Edits to a minibinder against a DUF1851 domain-containing protein

The target was a DUF1851 domain-containing protein, and the sequence used may represent just one domain of it.

Target sequence: MAWNGATVDTTAWIEHRRGLDGELLGWMRPEGDAFVVIDLLGRERTEALDWLAAEEFLEELGIGYLADKYELKLETGQWQPVRIIEVSTAVISLKQEDCGDMTAPSVYYRASFPMDERELRPAA

Starting binder, 92 residues: GKISYRGKSLYIIKVMGRIYIKVTMDGERHLFMIRKEGDKLSLIHQKGSKKIIEKDNLSKEEVLEILKEKLSKDIYEENKDIVEEFIEELLQ

In silico complex, binder last:
Amino acid sequence: MAWNGATVDTTAWIEHRRGLDGELLGWMRPEGDAFVVIDLLGRERTEALDWLAAEEFLEELGIGYLADKYELKLETGQWQPVRIIEVSTAVISLKQEDCGDMTAPSVYYRASFPMDERELRPAA
Amino acid sequence: GKISYRGKSLYIIKVMGRIYIKVTMDGERHLFMIRKEGDKLSLIHQKGSKKIIEKDNLSKEEVLEILKEKLSKDIYEENKDIVEEFIEELLQ
Repeated sequence: MAWNGATVDTTAWIEHRRGLDGELLGWMRPEGDAFVVIDLLGRERTEALDWLAAEEFLEELGIGYLADKYELKLETGQWQPVRIIEVSTAVISLKQEDCGDMTAPSVYYRASFPMDERELRPAA
Repeated sequence: GKISYRGKSLYIIKVMGRIYIKVTMDGERHLFMIRKEGDKLSLIHQKGSKKIIEKDNLSKEEVLEILKEKLSKDIYEENKDIVEEFIEELLQ
């Protein structure tokens, strides 16, 4: 599946990583002397915050939301249960939820970065 | 020119005509924000949520002296050449 969103220029984004293990938590995009928090799916999570508040927001947010259950809107309009398996500014990779059935074939999807919220939603 | 540099304990990034130097020293977070203003530079140094320094009308040499004073000796000596390179590119 080809990336079909608008190209996002991430060169203006300042990385913030967890100090313990260097894990990327997200980005801070400068706006004047403040910073807008951007999560690993490329979504703006806050209004512009001061430097420390933005860093602390990303630390509190963590990356655990990537392990949540999601649904992906297919071309058919149906919502397919999926899991996020990889994120990058080039692509977001998703795997069809197998619900523990180890005999089910693996089905993968590729989505654009930033991830359109209308195409990927948390599962209830 | 270089857009960013990530060393062992220091991260430098050039964004929209500004240089941000992010460093952790003695368990505290430090941000140095360097901006071109005309033919001079301004510098803001934040330690945690507190603004420690805010100065305008600085030369490159004056900014480097402030960084030498405020960064730990090891961090400054390890990174001084790349820091100077970023500042020189900002002034171009």

The target's site combined strand residues (Ile14, Glu15, Pro30, Phe35), helix residues (Trp51, Leu52, Glu55) and loops carrying Ala12, Asp33 and Asp50. The starting binder met it with side chains from several β-strands. All structures and binding outcomes here were predicted by computation, and none was measured experimentally. A script chose the edits, and each variant was built on the running best and compared with it.

Variant 1. As for Lys22Arg, the binder ended up binding better in the prediction. On the binder's third strand, Lys22 had touched target Trp51, formed a salt bridge with target Glu55 and hydrogen-bonded to target His16. Arginine gave up the hydrogen bond but kept the rest. Its flat, charged tip may have suited an aromatic ring beside a carboxylate better than lysine's amine did. The edit was carried forward.

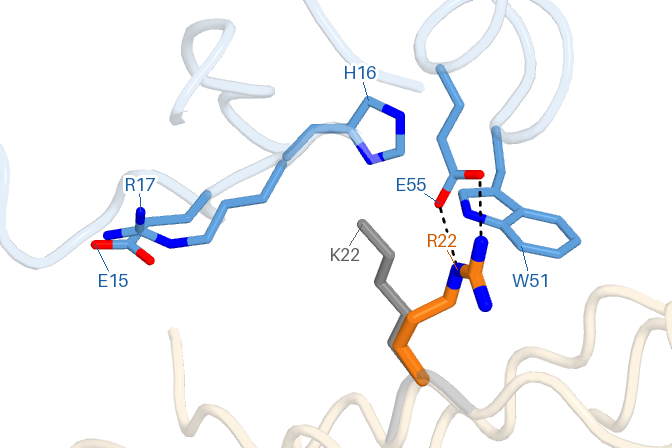
Lys22Arg near target His16, Trp51 and Glu55, with the old side chain in gray, the new one in orange and target residues in blue. Only one of the repeated predictions is pictured each time, with dashes for its possible hydrogen bonds; some don't hold up in repeat predictions, and the text doesn't count them.

Variant 2. Owing to Arg22Phe, the modelled complex weakened. The ring lay against target Ile14, Met28 and Trp51, but the salt bridge to Glu55 was gone, and binder Arg29 lost its contacts with target Leu52 and Glu59. The added nonpolar contact apparently did not repay those losses, and Arg22 stayed.

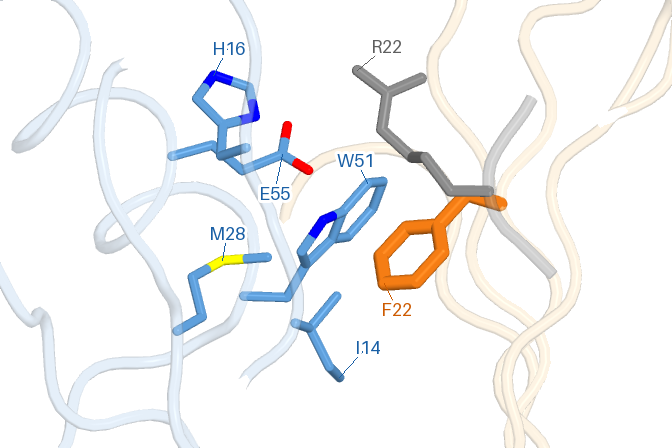
Arg22Phe with target Ile14, Met28, Trp51 and Glu55.

Variant 3. Introducing Arg22Ile gave a large decline in predicted binding. The binder could not be placed reliably on the target, so there were no new contacts to read. Isoleucine is short, branched and uncharged, and it probably could replace neither arginine's reach to target Trp51 nor its pairing with Glu55. The edit was dropped.

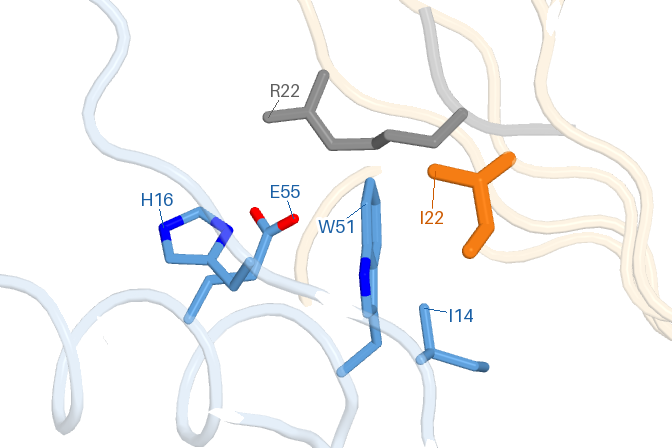
Arg22Ile with target Ile14, His16, Trp51 and Glu55.

Variant 4. With Arg35Phe, the binder was expected to bind more tightly. This position on the binder's fourth strand made no consistent contact with the target before or after, so the contacts did not explain the gain. An effect on the binder's own sheet was possible, since phenylalanine is comfortable in strands. This variant became the running best.

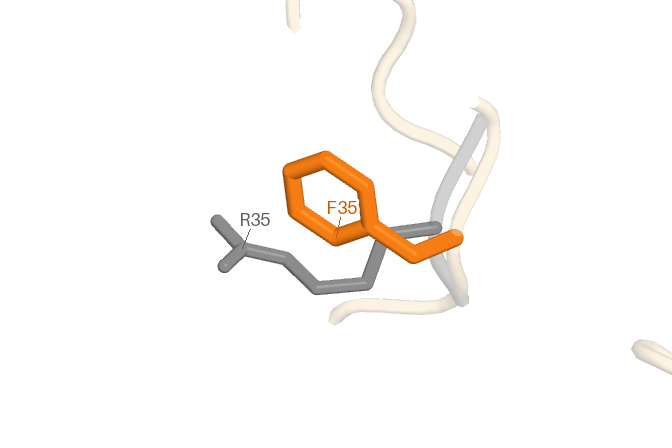
Arg35Phe, with no target residue near enough to be drawn.

Variant 5. Predicted binding under Ile13Gln and Arg29Ala together was severely impaired. On the binder's second strand, position 13 traded nonpolar contact with target Ile14 for contact with Glu15, including a hydrogen bond to its backbone. On the fourth strand, alanine still touched target Trp51 but lost arginine's contact with Leu52 and its salt bridges to Glu55 and Glu59. The binder also settled in a different position. Reduced cover of the hydrophobic surface was a plausible cause, though neither edit could be blamed individually. Both were discarded.

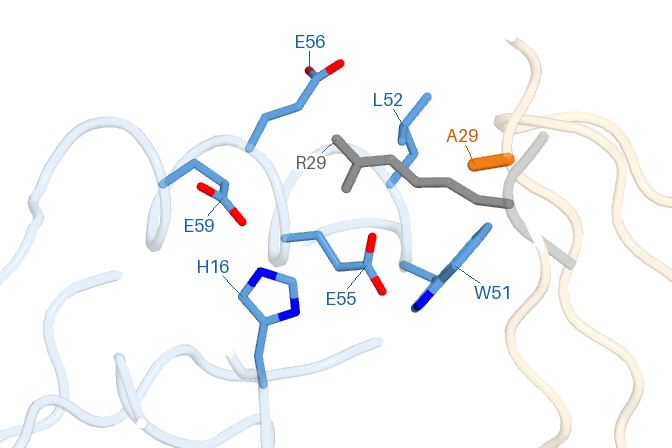
Arg29Ala with target Trp51, Leu52, Glu55 and Glu59.

Variant 6. As for Lys14Arg with Leu31Pro, the binder ended up binding far worse in the model. Binder position 14 stayed clear of the target. Pro31 retained leucine's contact with target Trp51 and added Leu52, while binder Arg6 and Tyr11 let go of target Glu15. Proline lacks the backbone NH used in sheet hydrogen bonds and may have distorted the fourth strand, but it was not tested alone. Neither edit was kept.

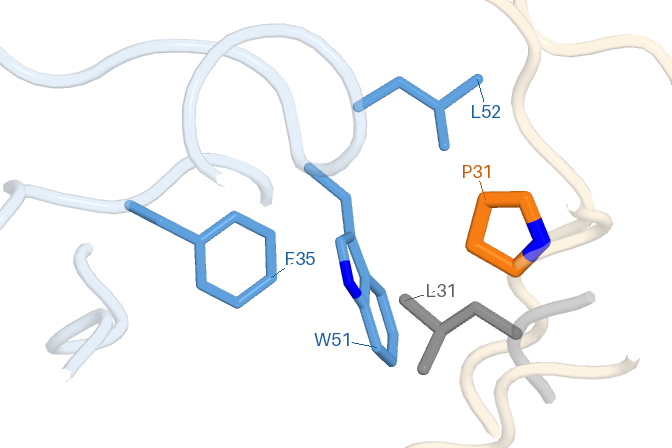
Leu31Pro with target Phe35, Trp51 and Leu52.

Variant 7. After Ser9Asp, the computed complex held about as well as before. Neither serine nor aspartate in this binder loop engaged the target, which probably explained why the added charge mattered little. The running best was unchanged.

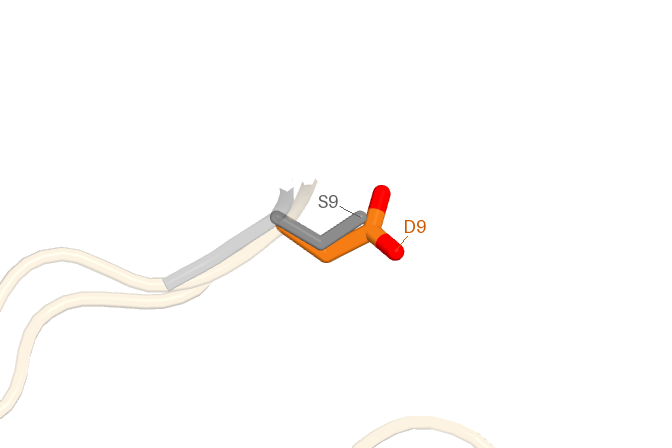
Ser9Asp, with no target residue within drawing range.

Variant 8. Introducing Tyr20Trp brought a steep decline in predicted binding. From the binder's third strand, Tyr20 had rested against target Ile14, Pro30 and Phe35. Tryptophan lost Ile14, and binder Val15 lost its contact with target Pro30. The larger ring system likely fitted this patch poorly and disturbed its neighbors. Tyrosine was retained.

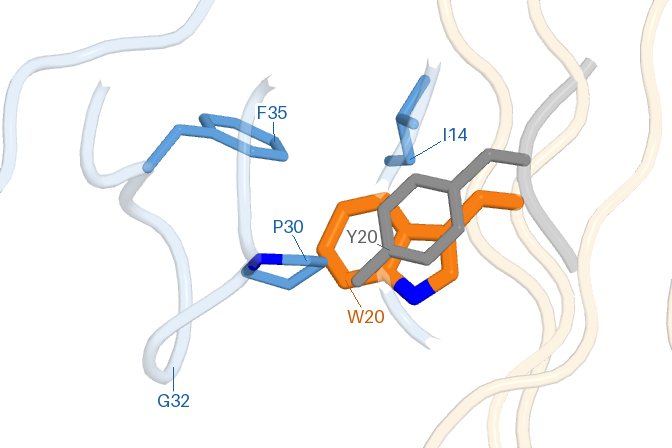
Tyr20Trp with target Ile14, Pro30, Gly32 and Phe35.

Variant 9. With Arg29Met, the binder was expected to bind about as tightly. Methionine preserved the contacts with target Trp51 and Leu52 but gave up the salt bridges to Glu55 and Glu59. The binder moved, bringing its Tyr11 and Tyr20 against target Trp51 and its Met16 against target Ala12, while its Arg6 parted from target Glu15. Nonpolar gains seemed to balance polar losses, and the edit was not adopted.

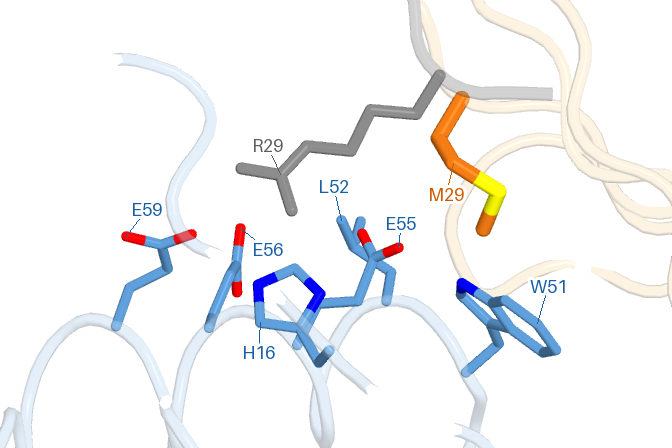
Arg29Met with target Trp51, Leu52, Glu55 and Glu59.

Variant 10. Computed binding under Arg22Ile and Gln46Tyr was greatly impaired. Both original side chains had touched target Trp51, Gln46 doing so from the binder's fifth strand, and the variant yielded no trustworthy bound arrangement. Ile22 had done the same alone, so this showed only that Tyr46 did not rescue it. Both edits were set aside.

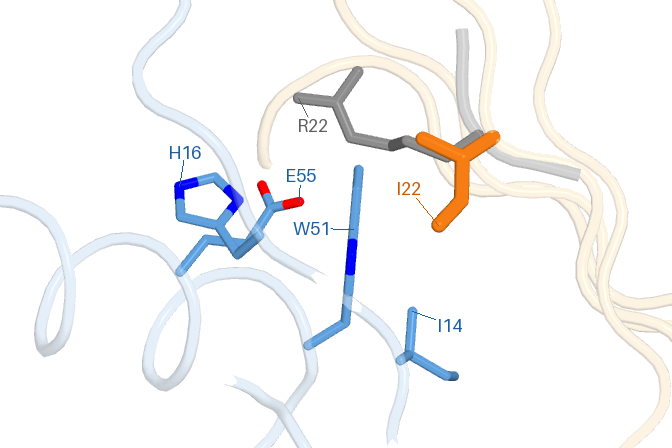
Arg22Ile alongside target Ile14, His16, Trp51 and Glu55.

Variant 11. As for Gln46Asn, the binder ended up with weaker predicted binding. Asparagine carries the same amide on a chain one carbon shorter, and it no longer reached target Trp51. Binder Tyr11 also lost contact with target Glu15. Length appeared to matter here, and Gln46 stayed.

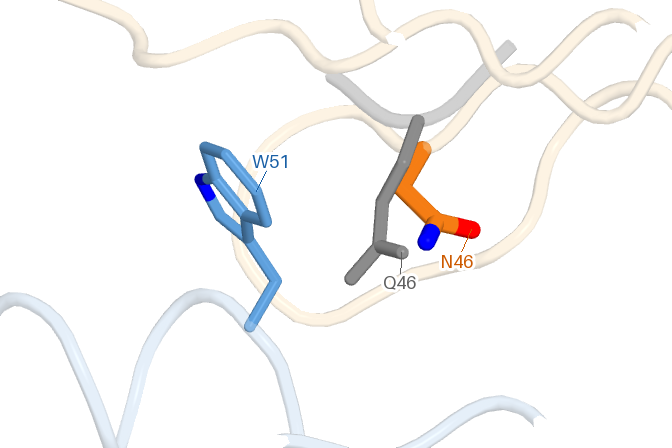
Gln46Asn with target Trp51.

Variant 12. Owing to Val15Tyr, the modelled complex weakened sharply. Like valine, tyrosine on the binder's second strand touched target Ala12 and Pro30, and nearby binder residues even gained contacts with target Ala12 and Gly32. The contacts therefore did not account for the decline, although the bulky ring may have strained a spot suited to a compact side chain. Valine was kept.

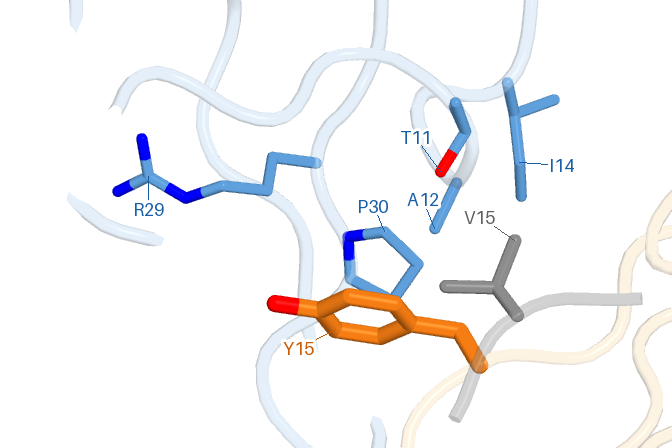
Val15Tyr with target Thr11, Ala12, Ile14 and Pro30.

Variant 13. Introducing Arg22Ile, now in the binder carrying Phe35, gave a large decline in predicted binding. Once more, no dependable placement emerged without arginine's contacts to target Trp51 and Glu55. The intolerance thus held with either residue at binder position 35, and Arg22 remained.

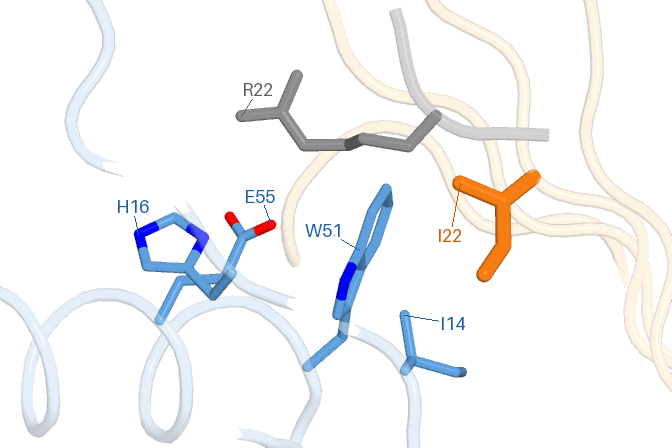
Arg22Ile shown with target Ile14, His16, Trp51 and Glu55.

Variant 14. With Lys14Phe and Arg29Met, the binder was expected to bind more tightly. Binder Phe14, like the lysine, made no lasting target contact, while Met29 lay against target Trp51 and Leu52 without arginine's salt bridges. Binder Lys2 gained a hydrogen bond to the backbone of target Trp13, and binder Val15 and Met16 gained contacts with target Ile14 and Ala12, respectively. Binder Arg6 lost its salt bridge to target Glu15 but also moved away from the like charge of target Arg17. Since Met29 alone had been neutral, Phe14 appeared to contribute indirectly, perhaps through the binder's own structure. Both edits were carried forward.

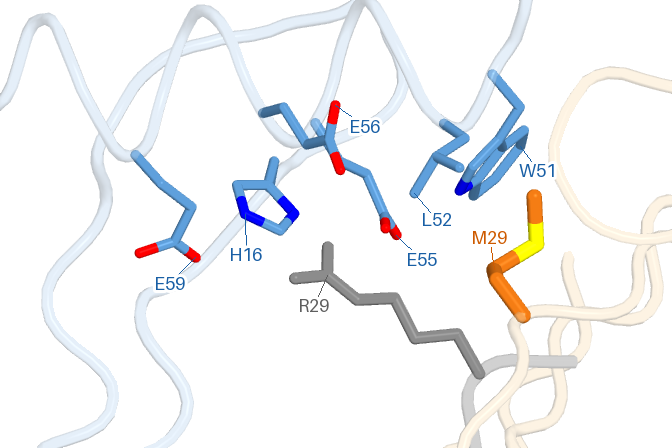
Arg29Met shown with target Trp51, Leu52, Glu55 and Glu59.

Variant 15. Predicted binding under Ser9Asp was preserved. In this newer background, the loop position again had no regular contact with the target as either residue, consistent with a tolerant spot outside the interface. Serine stayed.

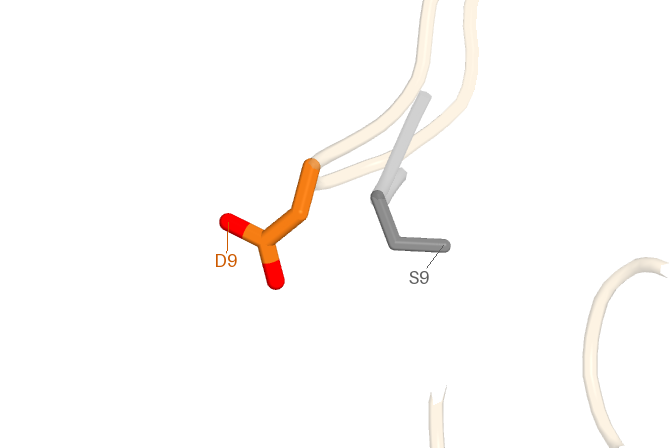
Ser9Asp, with no target residue close enough to appear.

Variant 16. As for Met29Arg, the binder ended up binding worse in the prediction. Arginine regained the salt bridges to target Glu55 and Glu59 and still touched Trp51 and Leu52, but binder Ser49 lost its hydrogen bond to target Asp50. Methionine was therefore preferable with Phe14 present, though it had only tied with arginine beside Lys14. Exposed salt bridges may have been worth little against the cost of stripping water from their charges. Met29 was retained.

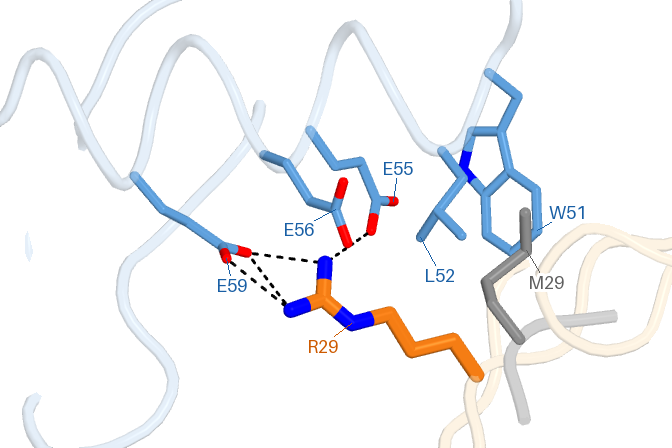
Met29Arg with target Trp51, Leu52, Glu55 and Glu59.

The best design overall was variant 14, carrying Lys14Phe, Lys22Arg, Arg29Met and Arg35Phe. It was predicted to bind far better than the starting binder, with a confidently modelled interface.

Final binder: GKISYRGKSLYIIFVMGRIYIRVTMDGEMHLFMIFKEGDKLSLIHQKGSKKIIEKDNLSKEEVLEILKEKLSKDIYEENKDIVEEFIEELLQ

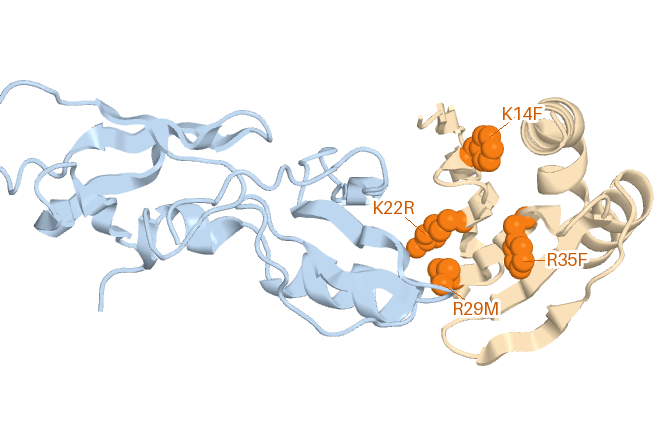
The final complex, with the target in pale blue, the binder in pale orange and the side chains that differ from the start as orange spheres.

The predictions favored a binder that surrounded target Trp51 and covered the hydrophobic surface around target Ala12, Ile14 and Phe35. Binder position 22 needed a long, positive side chain, with arginine the best tried, to touch Trp51 and pair with Glu55. Position 29 needed the length to span target Trp51 and Leu52, but no charge. Binder Tyr20 and Leu31 added to the cover of Trp51, and position 46 did better as glutamine than as asparagine. Compact, nonpolar Ile13 and Val15 served the target's Ile14 and Ala12. The polar links came from binder Lys2, Arg18 and Ser49 to the target's Trp13 backbone, Asp33 and Asp50, respectively. Away from the interface, the predictions favored phenylalanine at binder position 35 and, together with Met29, at position 14.

They disfavored hydrophobic replacements at binder position 22, especially isoleucine, and larger side chains at 15 and 20. Gln13, Ala29 and Pro31 also called for caution, although each was seen only alongside another edit.